# Nanobody mutations against recombination endonuclease VII

The target was recombination endonuclease VII from Streptomycetaceae.

Target sequence: MTVEAQVEQRLREALPPACHFWPYLRAVPLPDQDPVELLVEWQAGRCAACGHPHHQDVVVDHAHESGLVRGLLCAVCNNAEGIAPPRHPRWFRYRTLPPTVILGIQITYGKAVRKRLDQLLADAQQPSAPR

Starting nanobody, numbered sequentially along the chain: QVQLVESGGGSVQPGGSLRLSCVVSGYTFSDLAVGWFRQVPGKGLEWVSGIYVIVSVPYYADSVKGRFTISQDNAKNTVYLQMNSLKPEDTAMYYCAARPLFSGSGLRYQYWGKGTQVTVSS

The two are predicted to dock like this:
């Protein structure tokens, strides 16, 4: 690995997760909107950390201590978050300011969240043409 | 009233290319997710591709990934589907559909165009 490549890698690792660069909310949110739907719409099918589209292949990430959902991550980023040291710059920033905190919502981790997420993603891809 | 008008369909030989257009009116373009669906005669609709307009984030069905590209032109309120390396199984009526973001009604597409025919044959 060249010196330039090592510097570039360190810069990427020091950057906040991709979700810290996204607009907070540009559309006017509806009152009492389902917080899972809000999270999915705001993330727009992207992994909160790397920013790449993964849609149906997202993992529901949660804080172990609180049992609250943090955001949706791709499998690679979810694994990287899980093995990262506590003070890793990128993952510390993610854990401190994840999508649910950015959005000001609370989602309790559990079976209901996964079921709701799967339903929302299926609805987005389930066709219904006008007659 | 929200209107979606597709164009750009036609006949092409296998391996050819076409670009579909979907012009959107009657709604703030950046507040929409826009998708492409297709229907083979005698079969149900199949989701092909979608785009979140506000952030220009595209996504694709596995069957078209690498061959099709969805894009947008915000100045023209238009979404495109560039279809390359076309195969006979891509023959279908192609529909543009849209849904408002953050609507609270789930992620179902609410507005539909009338479709444009794509035929891939020798």
């Amino acid at each position: 690995m060249t010196v330039e490549a090592q510097v570039e890698q360190r810069l990427r690792e020091a950057l906040p997760p991709a979700c810290h660069f996204w607009p907070y909310l540009r559309a006017v949110p509806l009152p009492d909107q389902d917080p899972v739907e809000l999270l999915v719409e705001w993330q727009a099918g992207r992994c909160a950390a790397c920013g790449h589209p993964h849609h149906q292949d997202v993992v529901v990430d949660h804080a172990h201590e609180s049992g609250l959902v943090r955001g949706l991550l791709c499998a690679v980023c979810n694994n990287a978050e899980g093995i990262a040291p506590p003070r890793h710059p990128r993952w510390f920033r993610y854990r401190t300011l994840p999508p649910t905190v950015i959005l000001g919502i609370q989602i309790t981790y559990g079976k209901a969240v996964r079921k709701r997420l799967d339903q929302l993603l299926a609805d987005a891809q389930q066709p219904s043409a006008p007659r | 009233q929200v209107q979606l008008v597709e164009s750009g369909g036609g006949s092409v030989q296998p391996g050819g290319s076409l670009r579909l257009s979907c012009v959107v009116s009657g709604y703030t373009f950046s507040d929409l997710a826009v998708g492409w669906f297709r229907q083979v005669p005698g079969k149900g609709l199949e989701w092909v591709s979608g785009i979140y307009v506000i952030v220009s984030v595209p996504y694709y069905a596995d069957s078209v990934k690498g061959r099709f590209t969805i894009s947008q032109d915000n100045a023209k309120n238009t979404v495109y589907l560039q279809m390359n390396s076309l195969k006979p199984e891509d023959t279908a009526m192609y529909y543009c559909a849209a849904r408002p973001l953050f609507s609270g009604s789930g992620l179902r597409y609410q507005y539909w165009g009338k479709g444009t025919q794509v035929t891939v044959s020798s």

All structures and outcomes here were computed, and none was tested experimentally.

## Y52R and R108L

Against the starting design, Y52R with R108L was predicted to bind far more weakly. Tyr52 in the binder's CDR2 had rested against target Ala44, and Arg108 in CDR3 against target Asp123. The mutant could not be placed reliably. Losing an aromatic ring, or a positive charge beside an acidic residue, may have hurt, but the two effects were not separated.

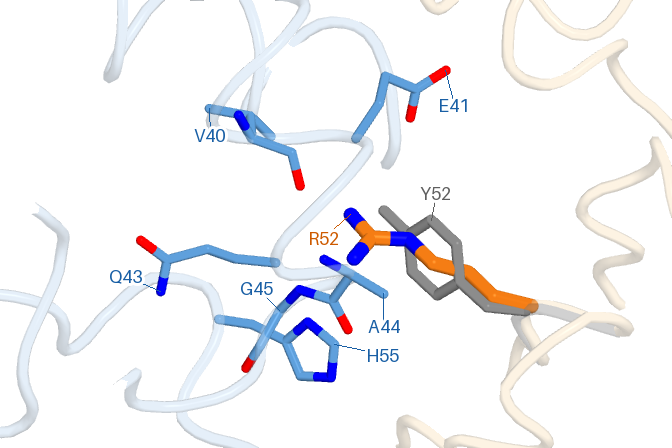
Y52R overlaid on the earlier pose near target Glu41 and Ala44, with the old side chain gray, the new one orange and target residues blue. Throughout, dashed lines are the polar contacts of just the one model drawn; the description keeps to bonds found in a majority of the models.

## G104D and L107K

Predicted binding decreased with G104D and L107K. In CDR3, the Gly104 backbone had hydrogen-bonded to target Glu37, while Leu107 lay against target Glu41, Leu120 and Ala124. The mutant sat differently, with Asp104 grazing target Gln106 and Lys107 meeting the target's own Gly104. An acid near Glu37 and a charge in a largely nonpolar patch could each have disfavored the original arrangement.

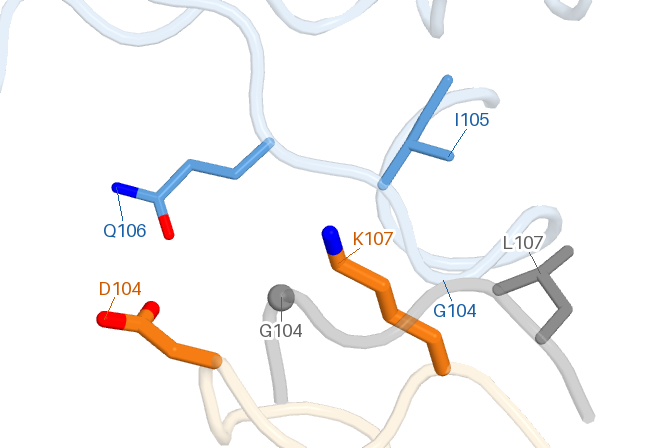
G104D and L107K near target Gly104, Ile105 and Gln106, with the old binder overlaid on the new pose.

## Y59I and Y109I

The Y59I and Y109I mutant was expected to bind much less strongly. Tyr59 in CDR2 had leaned on target His55, whereas Tyr109 in CDR3 only brushed target Ala124. No dependable complex emerged. Branched isoleucine may have been a poor substitute for a flat ring at either position.

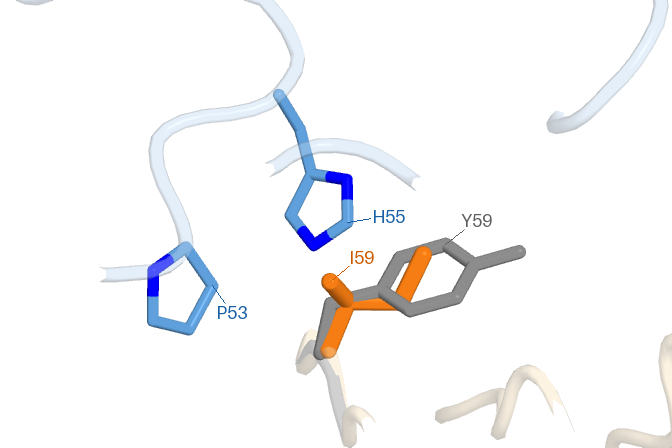
Y59I overlaid on the earlier pose beside target Pro53 and His55.

## S105R and Y109P

Compared with the running best, still the starting design, S105R with Y109P came out stronger in the prediction. In CDR3, Arg105 only skimmed target Glu37, as serine had, while Pro109 traded tyrosine's marginal contact with target Ala124 for packing against target Pro127.

Proline may have supplied a compact nonpolar surface and stiffened the loop, and arginine may have suited the acidic surroundings. Neither was tested alone, and both were carried forward.

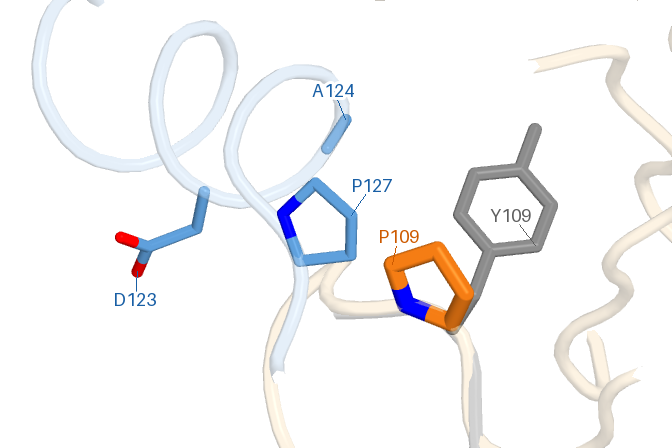
Y109P beside target Asp123, Ala124 and Pro127.

## A33F and Y59Q

Computed binding increased with A33F and Y59Q. Position 33 in CDR1 made no consistent target contact as either residue, and Gln59 in CDR2 lay against target His55 as tyrosine had. Elsewhere, binder Tyr52 gained packing against target Glu41.

The mutated residues' own contacts did not explain the gain, though either mutation might have adjusted the neighboring loops. Both joined S105R and Y109P in the running best.

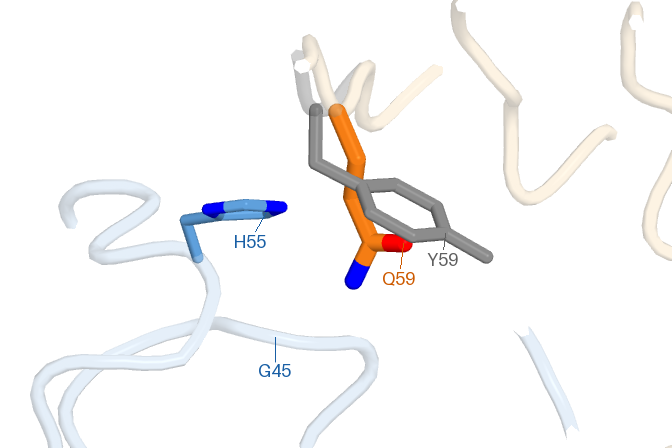
Y59Q beside target Gly45 and His55.

## Y52I and G106E

The Y52I and G106E mutant was modelled as binding far less strongly. Binder Tyr52 had hydrogen-bonded to target Glu41 and packed against it and Ala44, while the backbone of Gly106 in CDR3 bonded to target Glu37. The mutant's placement was uncertain. Isoleucine's lack of a polar group and repulsion between the new glutamate and Glu37 were both plausible causes.

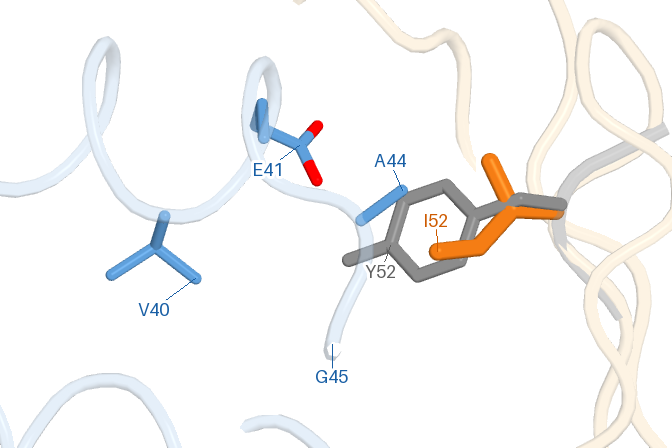
Y52I overlaid on the earlier pose near target Glu41 and Ala44.

## R99V and R105K

Relative to the running best, R99V with R105K was predicted to be much weaker. Arg99 in CDR3 had formed a salt bridge with target Glu41, whereas binder Arg105 hardly reached target Glu37. No convincing binding mode remained. Because lysine kept the charge at 105, the lost salt bridge seemed the likelier cause, although it was not isolated.

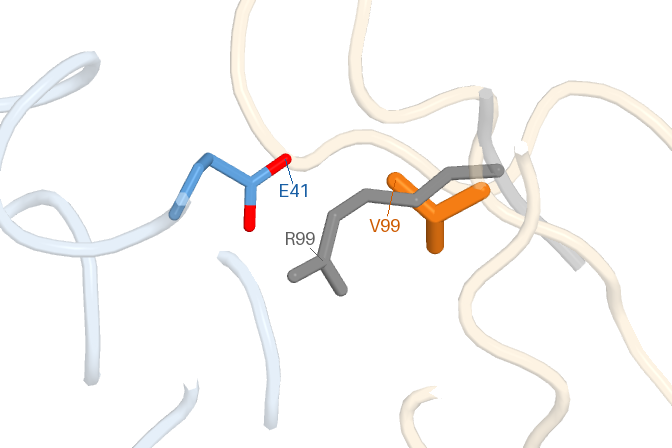
R99V overlaid on the earlier pose beside target Glu41.

## G106Y and P109Y

Predicted affinity fell sharply with G106Y and P109Y. Binder Gly106 had made a backbone hydrogen bond to target Glu37, and Pro109 had rested on target Pro127. The mutant found no clear position. The starting design had accommodated Tyr109, so suspicion fell more on the bulky ring at 106, though losing proline may have added to the cost.

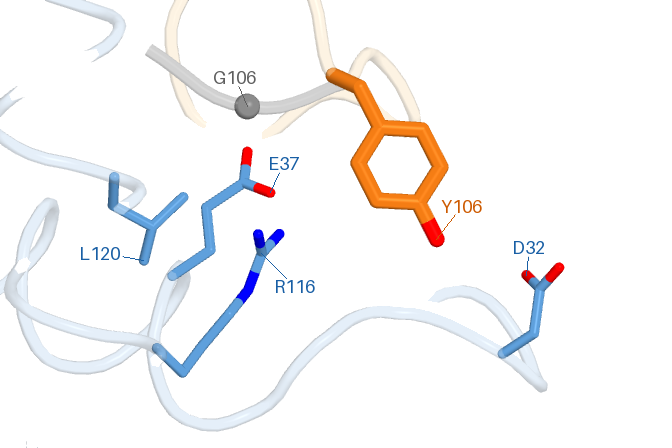
G106Y overlaid on the earlier pose near target Glu37, Arg116 and Leu120.

## G104K and G106K

The G104K and G106K mutant was expected to bind far less tightly. Both CDR3 glycines had hydrogen-bonded to target Glu37 through their backbones, and with lysines there was no trustworthy pose. Positive charges might look attractive beside a glutamate, but this loop probably relied on glycine's small size or conformational freedom to bring its backbone close.

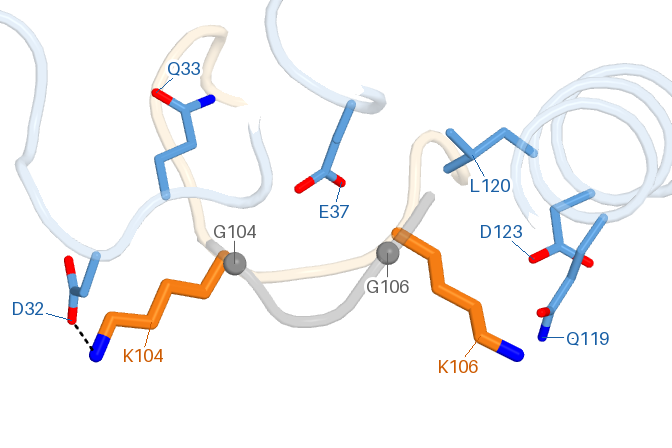
G104K and G106K with target Asp32, Glu37, Leu120 and Asp123.

## F102R and L107M

Against the running best, F102R with L107M gave far weaker computed binding. Phe102 in CDR3 had nestled among target Leu25, Leu38, Glu41 and Trp42, its backbone hydrogen-bonding to Glu41. Binder Leu107 had covered target Glu41, Leu120 and Ala124.

The mutant's interface could not be defined. Putting charged arginine into a mostly hydrophobic patch was probably more disruptive than the milder exchange of leucine for methionine.

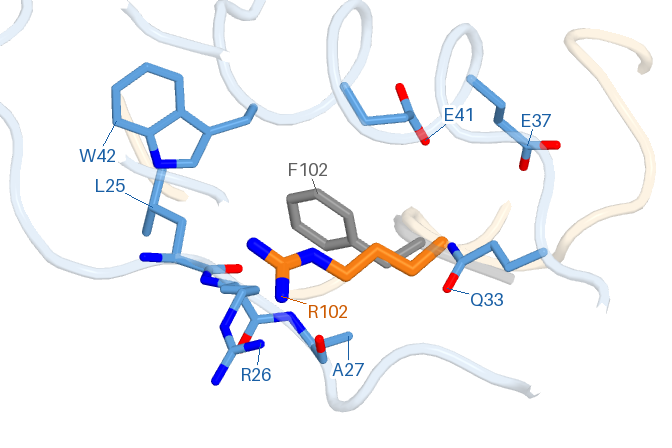
F102R overlaid on the earlier pose near target Leu25, Glu41 and Trp42.

## I54W and F102E

Modelled binding dropped steeply with I54W and F102E. Ile54 in CDR2 had touched target Leu25, part of the patch occupied by binder Phe102. No reliable arrangement was found. Glutamate likely suited neither those nonpolar surfaces nor nearby target Glu41, and tryptophan may also have crowded the site.

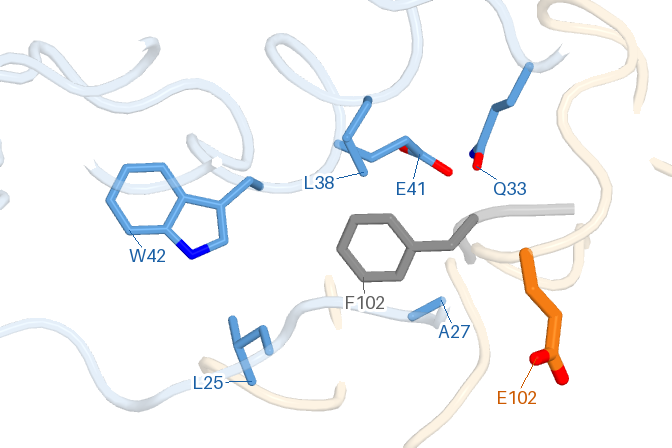
F102E overlaid on the earlier pose near target Leu25, Leu38, Glu41 and Trp42.

## G104F and P109A

The G104F and P109A mutant was predicted to bind much less strongly. Binder Gly104 had bonded to target Glu37 and Pro109 had packed against target Pro127, but the mutant's contacts were unresolved. Phenylalanine may have obstructed the close backbone approach, while alanine offered less surface and rigidity than proline.

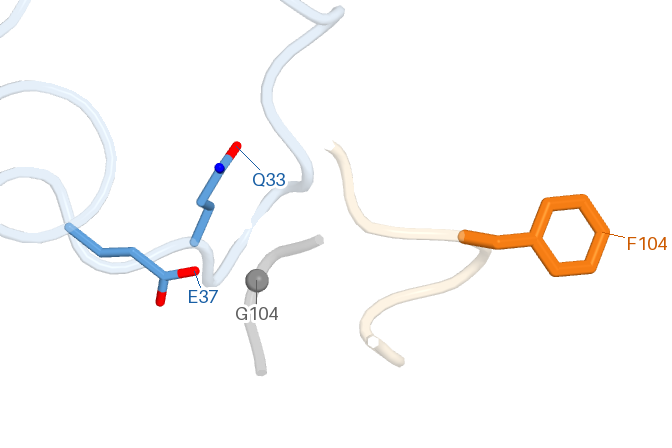
G104F overlaid on the earlier pose beside target Gln33 and Glu37.

## Y52R and G106K

Next to the running best, Y52R with G106K was far weaker in the prediction. Binder Tyr52 had engaged target Glu41 and Ala44, and the Gly106 backbone had bonded to target Glu37. The mutant lacked a credible pose. Again, added positive charge apparently could not replace a specific fit against these glutamates.

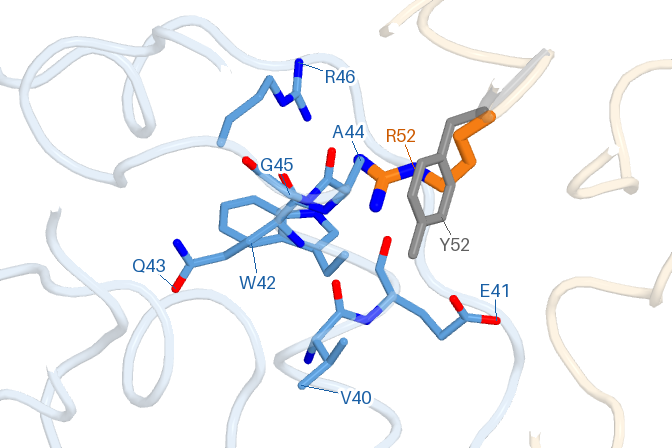
Y52R overlaid on the earlier pose near target Glu41, Ala44 and Arg46.

## R105S and P109R

Expected affinity decreased greatly with R105S and P109R. Binder Arg105 had only grazed target Glu37, while Pro109 sat against target Pro127. No well-defined complex resulted. Since Ser105 had been tolerated in the starting design, a long, charged arginine facing Pro127 looked the more likely problem, though both mutations could have contributed.

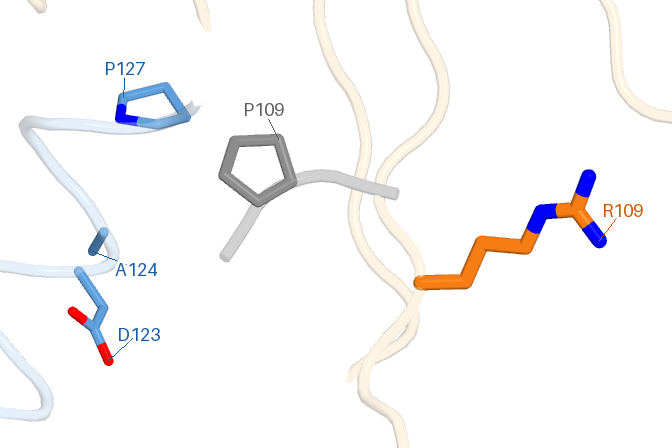
P109R overlaid on the earlier pose near target Asp123, Ala124 and Pro127.

## Y52W and R108A

The Y52W and R108A mutant was predicted to bind about as strongly as the running best. Binder Trp52 kept the hydrogen bond to target Glu41 and packed against Ala44 and Gly45, where tyrosine had packed against Glu41 and Ala44. Binder Ala108 still touched target Asp123 but lost arginine's salt bridge to it and its contact with target Pro127.

This suggested that another hydrogen-bonding aromatic could serve at 52 and that the salt bridge was dispensable, unless a gain had offset a loss. Neither mutation was kept.

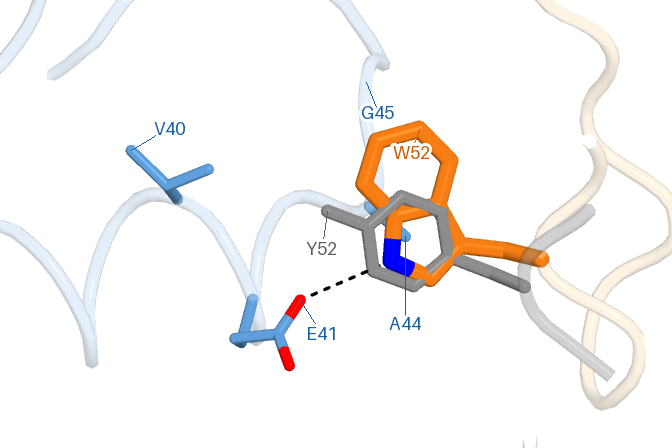
Y52W beside target Glu41, Ala44 and Gly45.

## Y52I and F102H

Compared with the running best, Y52I with F102H showed much weaker modelled binding. Binder Tyr52 and Phe102 had both contacted target Glu41, with Phe102 also reaching Leu25, Leu38 and Trp42. The mutant could not be positioned with confidence. Histidine may have been too polar for that patch, but Y52I had appeared in another large predicted loss, so the cause stayed ambiguous.

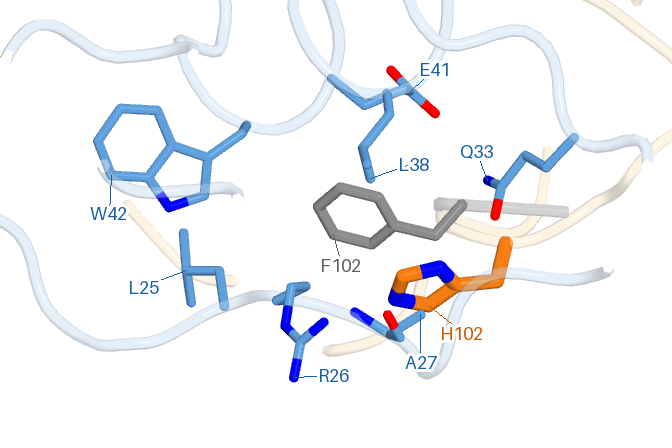
F102H overlaid on the earlier pose near target Leu25, Leu38, Glu41 and Trp42.

## The overall design and the target's preferences

The best design carried A33F, Y59Q, S105R and Y109P. It was predicted to bind far better than the start, with moderate confidence in its interface.

Final sequence: QVQLVESGGGSVQPGGSLRLSCVVSGYTFSDLFVGWFRQVPGKGLEWVSGIYVIVSVPQYADSVKGRFTISQDNAKNTVYLQMNSLKPEDTAMYYCAARPLFSGRGLRPQYWGKGTQVTVSS

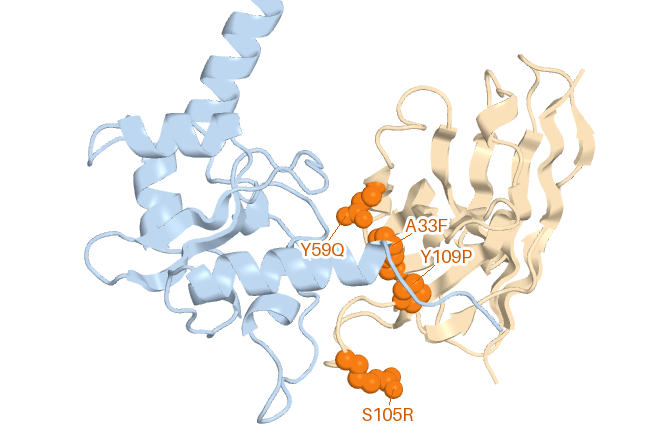
The final complex, with the target pale blue, the binder pale orange and the A33F, Y59Q, S105R and Y109P side chains as orange spheres.

Because mutations came in pairs, preferences at single positions remained inferences. In CDR3, the predictions favored a hydrophobic aromatic at 102 against target Leu25, Leu38 and Trp42, and arginine at 99 paired with target Glu41. They also favored glycines at 104 and 106 for backbone bonds to target Glu37, leucine at 107 against target Leu120 and Ala124, and proline at 109 on target Pro127, introduced alongside binder Arg105.

In CDR2, they favored a hydrogen-bonding aromatic at 52 facing target Glu41, and glutamine at 59 against target His55, introduced alongside binder Phe33. Framework residues Phe37, Leu45, Trp47, Tyr95 and Trp112, never varied, provided a largely nonpolar surface for the target stretch from Gln125 to Pro130. Binder position 108 appeared more forgiving.

The predictions disfavored mutants that replaced either CDR3 glycine, put charged or polar residues at 102, lost the ring at 52 or removed Arg99. Even on this acidic site, they favored preserving shape and backbone hydrogen bonds over adding positive charge at their expense.